The target was an adenylate kinase family enzyme from Pseudonocardiaceae, with this sequence: MTPAPPRRVWVLGGSASGKTTFATEFAAVAGARHVELDRLHWQRDWTPRPAAELRAELGTALREPTWVVDGQYAVAVDDFAATADCVVWLDPPLRVSWPRLLRRTIRRYVRREELWASGNRETLRSVVGPRSILWFALRLRRRIEEANQRLFDELDGTGPVLVRSRTSDPAALARRIGRGDVG

The starting design was a 70-residue minibinder: GEDKALKKLVKELKKRGVDADSEEFRKEAVKFVKQAFKNNGLEEFINSAPDLFQDLYAQVDFNYRRFLRQ

In silico complex, binder last:
């Protein structure tokens, strides 16, 4: 009585949502090609890849019968998300996402030698203060939530099974979905 | 804040007839994101927080494309 496992999965979520973790695990379990949109979209020096090239490369990659895409650029989502079997929105609560974001930010910060020359107090303010990178990320989280809700509303009834999950364990969710447990 | 600035940007681009797939839009979106970091005192973190840069860019991209459909 288990529904057929989804073979074509699109993963949405903002920073620290776990979408890359989900996608990596789903690819392993399902034997799927993992397509990272951020890697396809950006060239050097924050130069975006032309839309036609991105669409062509995605169109080629997504011809495979089994894939997982992580990312939410509108040009890609608009053309291809409806072709997925399942669209997964990773939307963990702040108690889950905030420690991940903090840990990631500190790790990247610690690896930046030039910041030590500017003094620890100014640098710490940039990480933990009211105008910190973390506060900036919190404000952005709301916009991502709004955009993803609108996208789910647009996709409802168009083909894909839509899954919004607040999980703290995206790898476990990926394994469940890879077995056909999309509930 | 950034919401008001984004609404202003998308209205200006629509008024100018800028296509969402164009190189012009992409340059303006990158410029917007860089300015948002700068306005928050975070210019030095643009390259050390690439996922946040990319997320905000994606929001500009998403908002403009949806705005054009209205």
């Amino acid at each position: 009585m288990t529904p057929a496992p989804p073979r074509r999965v699109w993963v949405l979520g903002g920073s620290a949502s776990g979408k890359t973790t989900f996608a990596t695990e789903f690819a392993a379990v399902a034997g799927a090609r993992h397509v990272e949109l951020d890697r396809l979209h950006w060239q050097r020096d924050w130069t975006p890849r032309p839309a036609a090239e991105l669409r062509a490369e995605l169109g080629t990659a997504l011809r495979e019968p089994t894939w997982v895409v992580d990312g939410q650029y509108a040009v890609a989502v608009d053309d291809f998300a409806a072709t997925a079997d399942c669209v997964v929105w990773l939307d963990p609560p702040l108690r889950v996402s905030w420690p991940r974001l903090l840990r990631r930010t500190i790790r990247r910060y610690v690896r930046r030698e030039e910041l030590w020359a500017s003094g620890n107090r100014e640098t710490l303010r940039s990480v933990v203060g009211p105008r910190s990178i973390l506060w900036f990320a919190l404000r952005l989280r709301r916009r991502i939530e709004e955009a993803n809700q609108r996208l789910f509303d647009e996709l409802d009834g168009t083909g894909p099974v839509l899954v919004r999950s607040r999980t703290s364990d995206p790898a476990a969710l990926a394994r469940r979905i890879g077995r056909g447990d999309v509930g | 804040g950034e919401d008001k600035a984004l609404k202003k940007l998308v209205k200006e681009l629509k008024k100018r007839g800028v296509d969402a797939d164009s190189e012009e839009f992409r340059k303006e979106a990158v410029k917007f994101v860089k300015q948002a970091f700068k306005n928050n005192g975070l210019e030095e973190f643009i390259n050390s927080a690439p996922d946040l840069f990319q997320d905000l860019y994606a929001q500009v991209d998403f908002n403009y494309r949806r705005f054009l459909r209205q």

Every structure and every verdict on binding here was computed rather than measured.

With F37R and S48I installed, the first variant was predicted to be a far inferior binder to the start. The binder's F37, in helix 2, had rested against the target's F136, and its loop residue S48 against the target's R112. The variant could not be placed reliably on the target. Putting a charge beside an aromatic ring in place of a hydrophobic partner may have hurt, but either mutation could have been responsible. The start remained the running best.

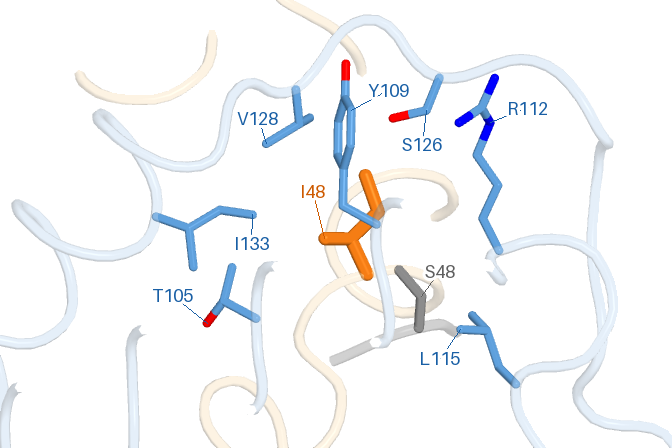
Here is S48I near the target's Y109 and R112, with the old side chain gray, the new one orange and target residues blue. Here and below, any dashes link polar atoms that lie close in one sampled model; the text follows the consensus of the predictions, so the two can differ.

With Y57L introduced, the predicted affinity fell steeply. From helix 3, the tyrosine had nestled among the target's H41, W42, P48 and Y73, whereas the leucine variant yielded no trustworthy complex. A pocket lined with rings probably needed a broad, flat side chain, which a shorter, branched leucine could not supply. Y57 stayed.

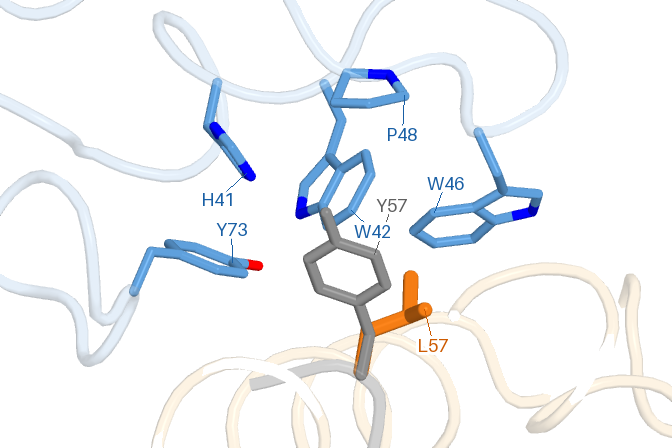
Y57L is shown among the target's H41, W42, W46, P48 and Y73.

The E2K form was modelled as gripping the target far less tightly. E2, in the binder's first helix, had made a salt bridge with the target's R139. Lysine would have set one positive charge against another, a plausible cause, although the variant's position was too uncertain to confirm it. The mutation was dropped.

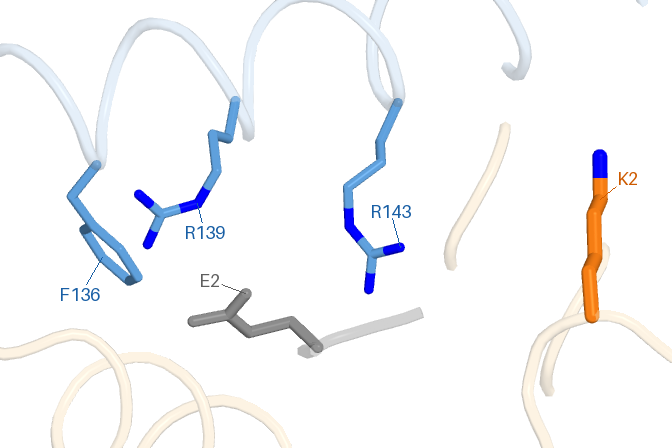
E2K is overlaid on the earlier pose, beside the target's F136, R139 and R143.

With E23R in place, the binder proved far inferior in the prediction and was set aside. E23, in helix 2, had only grazed the target's P50, and no dependable arrangement emerged for the arginine variant. So faint a contact did not explain so large a loss.

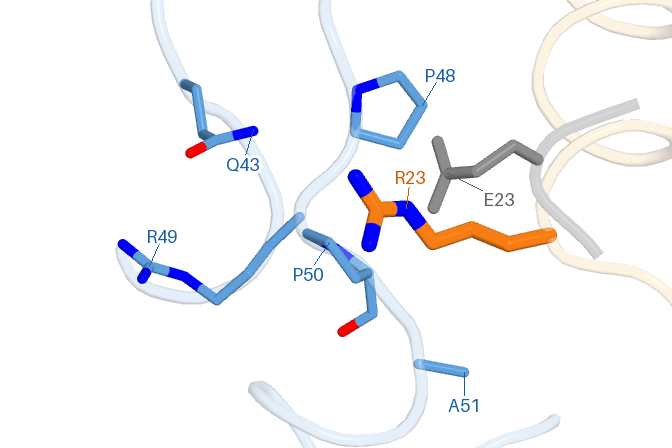
E23R is laid onto the earlier pose near the target's R49, P50 and A51.

When F37I and R66D were introduced together, the computed affinity dropped sharply. The binder's F37 had leaned on the target's F136, while R66, in helix 3, had formed salt bridges with the target's D78 and E154 and lain against R150. Aspartate would probably be repelled by those acids, and isoleucine lacks the aromatic ring. No reliable complex emerged, the effects could not be separated, and neither mutation was kept.

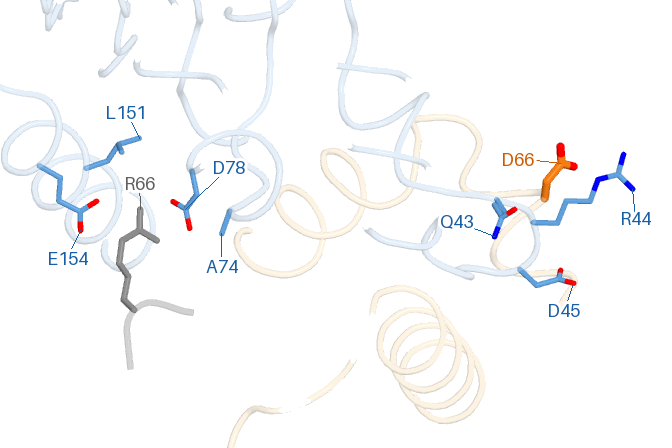
R66D is superimposed on the earlier pose, with the target's D78, L151 and E154.

The F45Q form was predicted to grip about as tightly as the running best. In the binder's loop, phenylalanine had touched the target's Y109 and S126; glutamine kept the contact with Y109. An aromatic ring seemed dispensable here, perhaps because glutamine could also lie along the tyrosine. With no clear gain, F45 stayed.

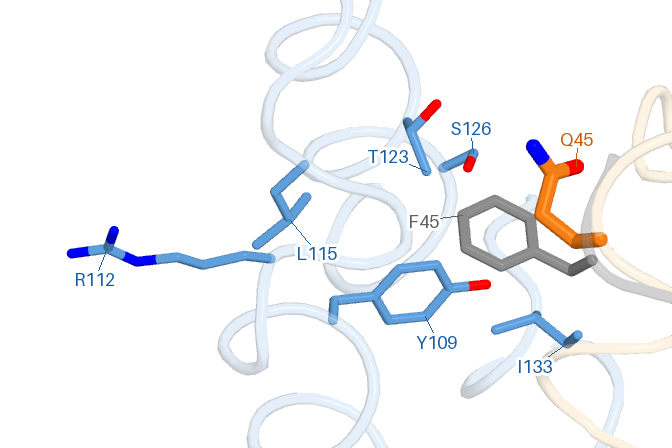
F45Q appears with the target's Y109, R112 and S126.

With A36S and N47M installed, the variant was predicted to be a superior binder, and it became the running best. In helix 2, A36 had sat against the target's F136, which serine now only brushed. In the loop, N47 had hydrogen-bonded to the target's W46, whereas methionine lay against R112, whose long carbon chain can suit a flexible, nonpolar neighbour. Elsewhere, the binder's D61 gained a hydrogen bond to the backbone of the target's V75, and the binder's R65 lost its salt bridge to the target's D78. Neither mutation could be credited alone, and both were carried forward.

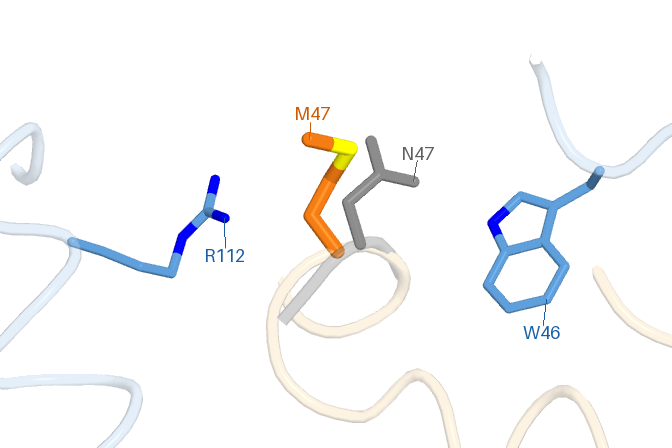
N47M is shown with the target's W46 and R112.

With F37V introduced into that new running best, the modelled affinity fell a long way. Valine touched the target's W42 instead of F136, and the binder shifted. Its E2 lost the salt bridge to the target's R139, and its I46 and M47 parted from the target's W46 and R112, respectively. This single mutation suggested that the phenylalanine's reach helped seat the whole binder. F37 was retained.

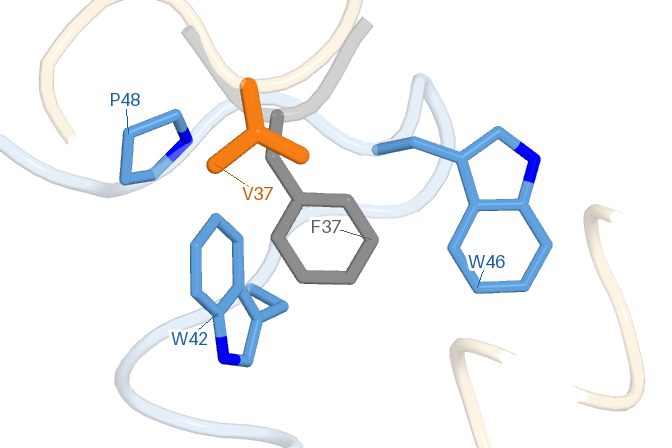
F37V is shown near the target's W42, W46 and P48, with the old binder laid onto the new pose.

The form carrying P50Q and R65W, both in helix 3, was predicted to hold the target far more loosely. Glutamine kept proline's contacts with the target's W46 and R108. Tryptophan removed a positive charge from beside the target's R55, but touched only A74 where arginine had also reached V75. The binder's F45, I46 and L52 lost contacts while its M47, Q59 and F62 gained some. These mixed changes identified no clear culprit, and both mutations were discarded.

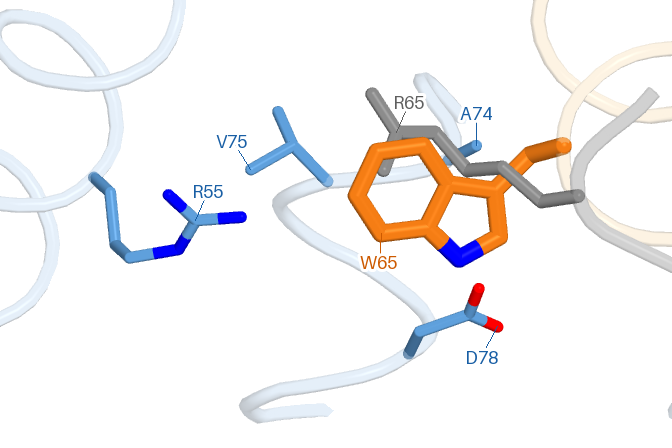
R65W appears beside the target's R55, A74, V75 and D78.

With P50S installed, the binder proved superior in the prediction. Near the start of helix 3, proline had simply rested against the target's W46 and R108. Serine stayed against W46 and made a hydrogen bond to R108, something proline's side chain cannot do. That bond probably helped, as may a new contact between the binder's M47 and the target's W46, despite lost contacts with the target's V127 and I133. P50S joined A36S and N47M in the running best.

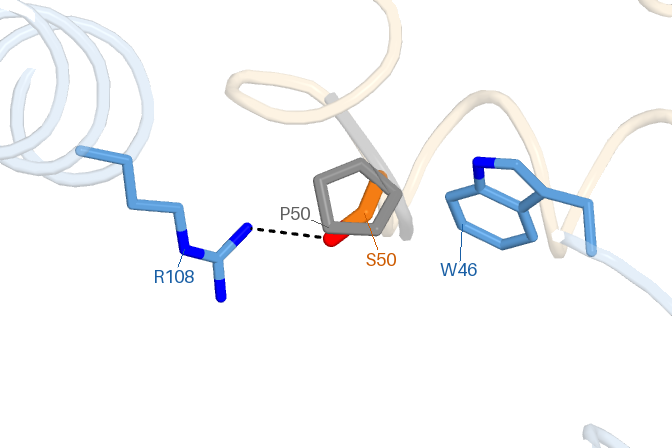
P50S is shown with the target's W46 and R108.

Once S36N and A58P were introduced, the expected affinity plunged. The binder's S36 had scarcely met the target's F136, while A58 had fitted against the target's Y73; the variant had no convincing placement. Proline in the middle of helix 3 would remove a backbone hydrogen bond and could kink the helix, though a contribution from asparagine could not be excluded. Neither was kept.

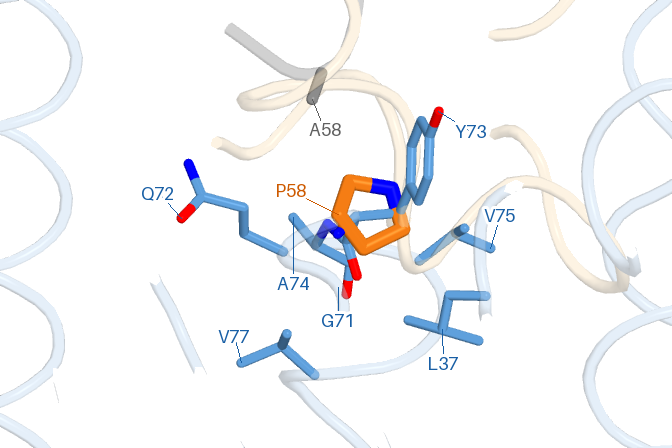
A58P is overlaid on the earlier pose near the target's Q72, Y73 and A74.

The form with R26Q and L56F was computed to grip much less tightly. In helix 2, R26 had stretched along the target's P48 and P50; glutamine kept P48 and hydrogen-bonded to the backbone of R49. In helix 3, phenylalanine kept leucine's contact with the target's L140 and added F136. But the binder shifted, and its D21, I46 and L52 lost contacts. Extra bulk at one site or shorter reach at the other may have unseated it, and the pair was dropped.

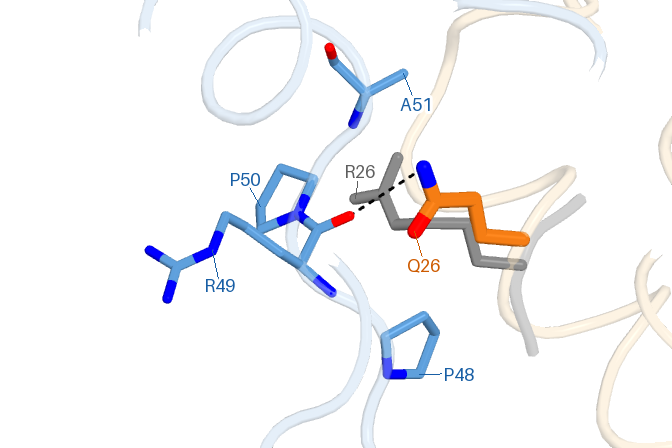
R26Q appears alongside the target's P48, R49, P50 and A51.

With V30L and L52A in place, the prediction was for a far inferior binder. V30, in helix 2, had sat against the target's W42 and P48, and L52, in helix 3, had filled a hydrophobic patch formed by the target's L101, F136, A137 and L140. The new contacts could not be modelled reliably. Leucine might have crowded the first site, and alanine might have left a hollow at the second. The running best stood.

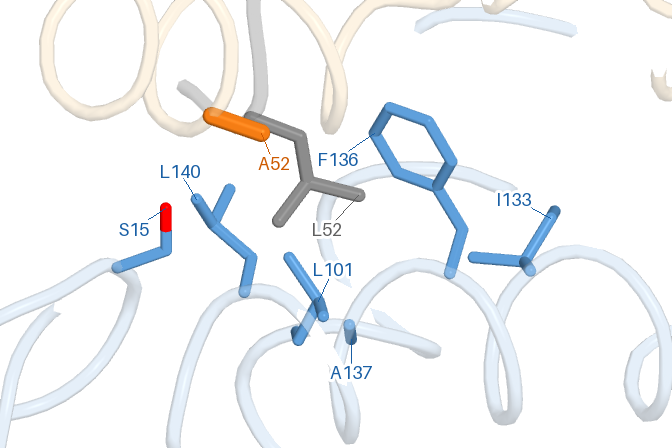
L52A is laid onto the earlier pose among the target's L101, F136, A137 and L140.

With E2D introduced, the predicted affinity held roughly steady. Aspartate, although shorter, preserved the salt bridge to the target's R139. Taken with E2K, this suggested that negative charge mattered more than length at this binder position. E2 remained.

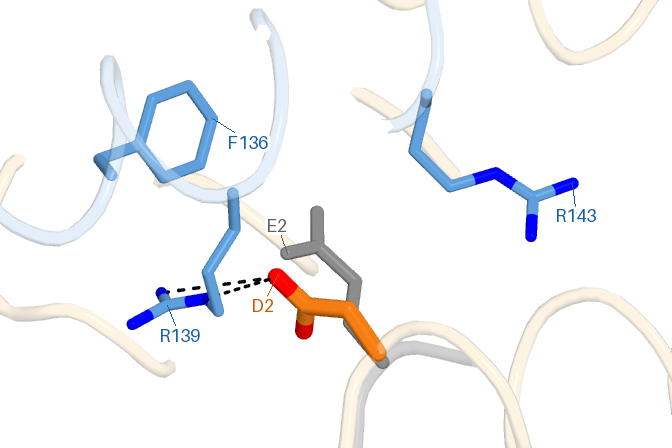
E2D is shown beside the target's F136, R139 and R143.

The D51K form was modelled as holding the target far less tightly. From helix 3, D51 had made salt bridges with the target's R104 and R108, and its backbone had hydrogen-bonded to S15. Lysine paired with the target's D38 instead. That new bridge apparently could not make up for removing an acid from between the arginines and bringing another positive charge into the area. D51 stayed.

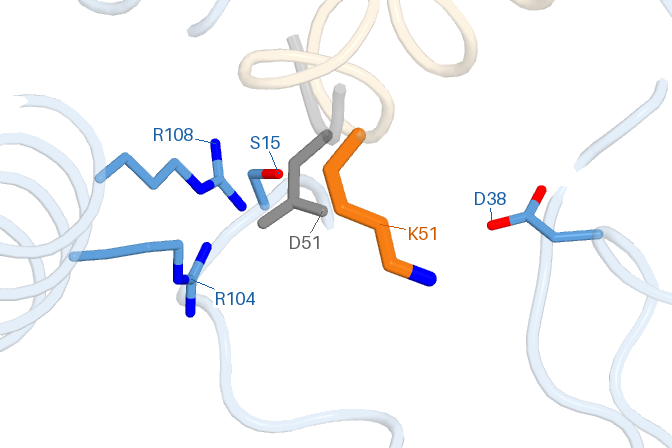
D51K appears among the target's S15, D38, R104 and R108.

With R26M installed, the variant was computed to be a far inferior binder and was not adopted. Methionine lay against the target's P48 and P50 just as arginine had, so the local contacts did not explain the loss. Distant changes may have contributed: the binder's R69 approached the target's like-charged R55, its L52 left the target's L140, and its F62 and R66 no longer rested on the target's R150.

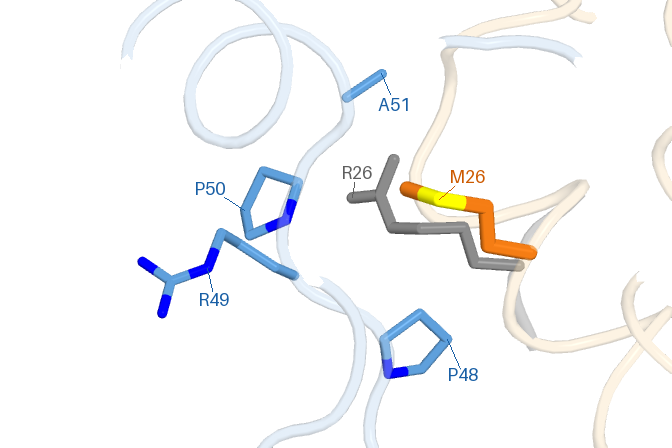
R26M is shown alongside the target's P48, R49, P50 and A51.

The best design overall carried A36S, N47M and P50S. It was predicted to bind far better than the start, with a confidently modelled interface, and this was its sequence: GEDKALKKLVKELKKRGVDADSEEFRKEAVKFVKQSFKNNGLEEFIMSASDLFQDLYAQVDFNYRRFLRQ

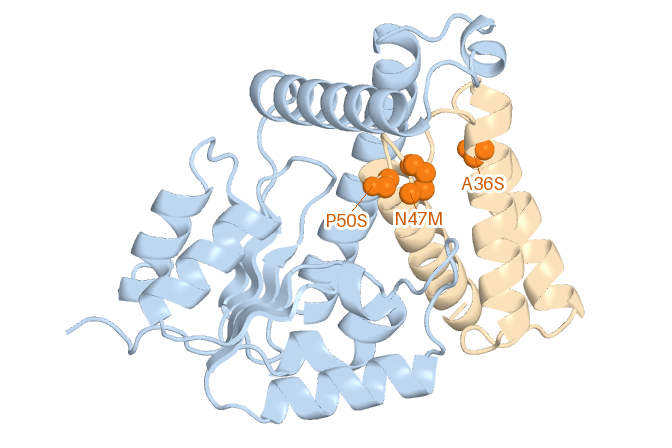
The whole final complex is shown with the target pale blue, the binder pale orange and the side chains that differ from the start as orange spheres.

So what did this target want from a binder? The predictions favored aromatic rings at binder position 57, in the target's pocket around W42 and Y73, and at position 37, against the target's F136. They favored an acid at position 51, facing the target's R104 and R108, and either acid at position 2, facing its R139. At position 50 they preferred a small hydrogen-bonding serine to proline. They also preferred the binder's E23 and R26 to the replacements tried, for unclear reasons, while position 45 tolerated glutamine.

Paired mutations gave less direct support for the binder's S36 with M47, for leucine at 52 in the hydrophobic patch, and for arginine at 66 opposite the target's D78 and E154. They also urged caution over proline or added bulk within helix 3. Above all, the predictions argued against reversing the charge of a salt bridge or shrinking the aromatic anchors at 37 and 57.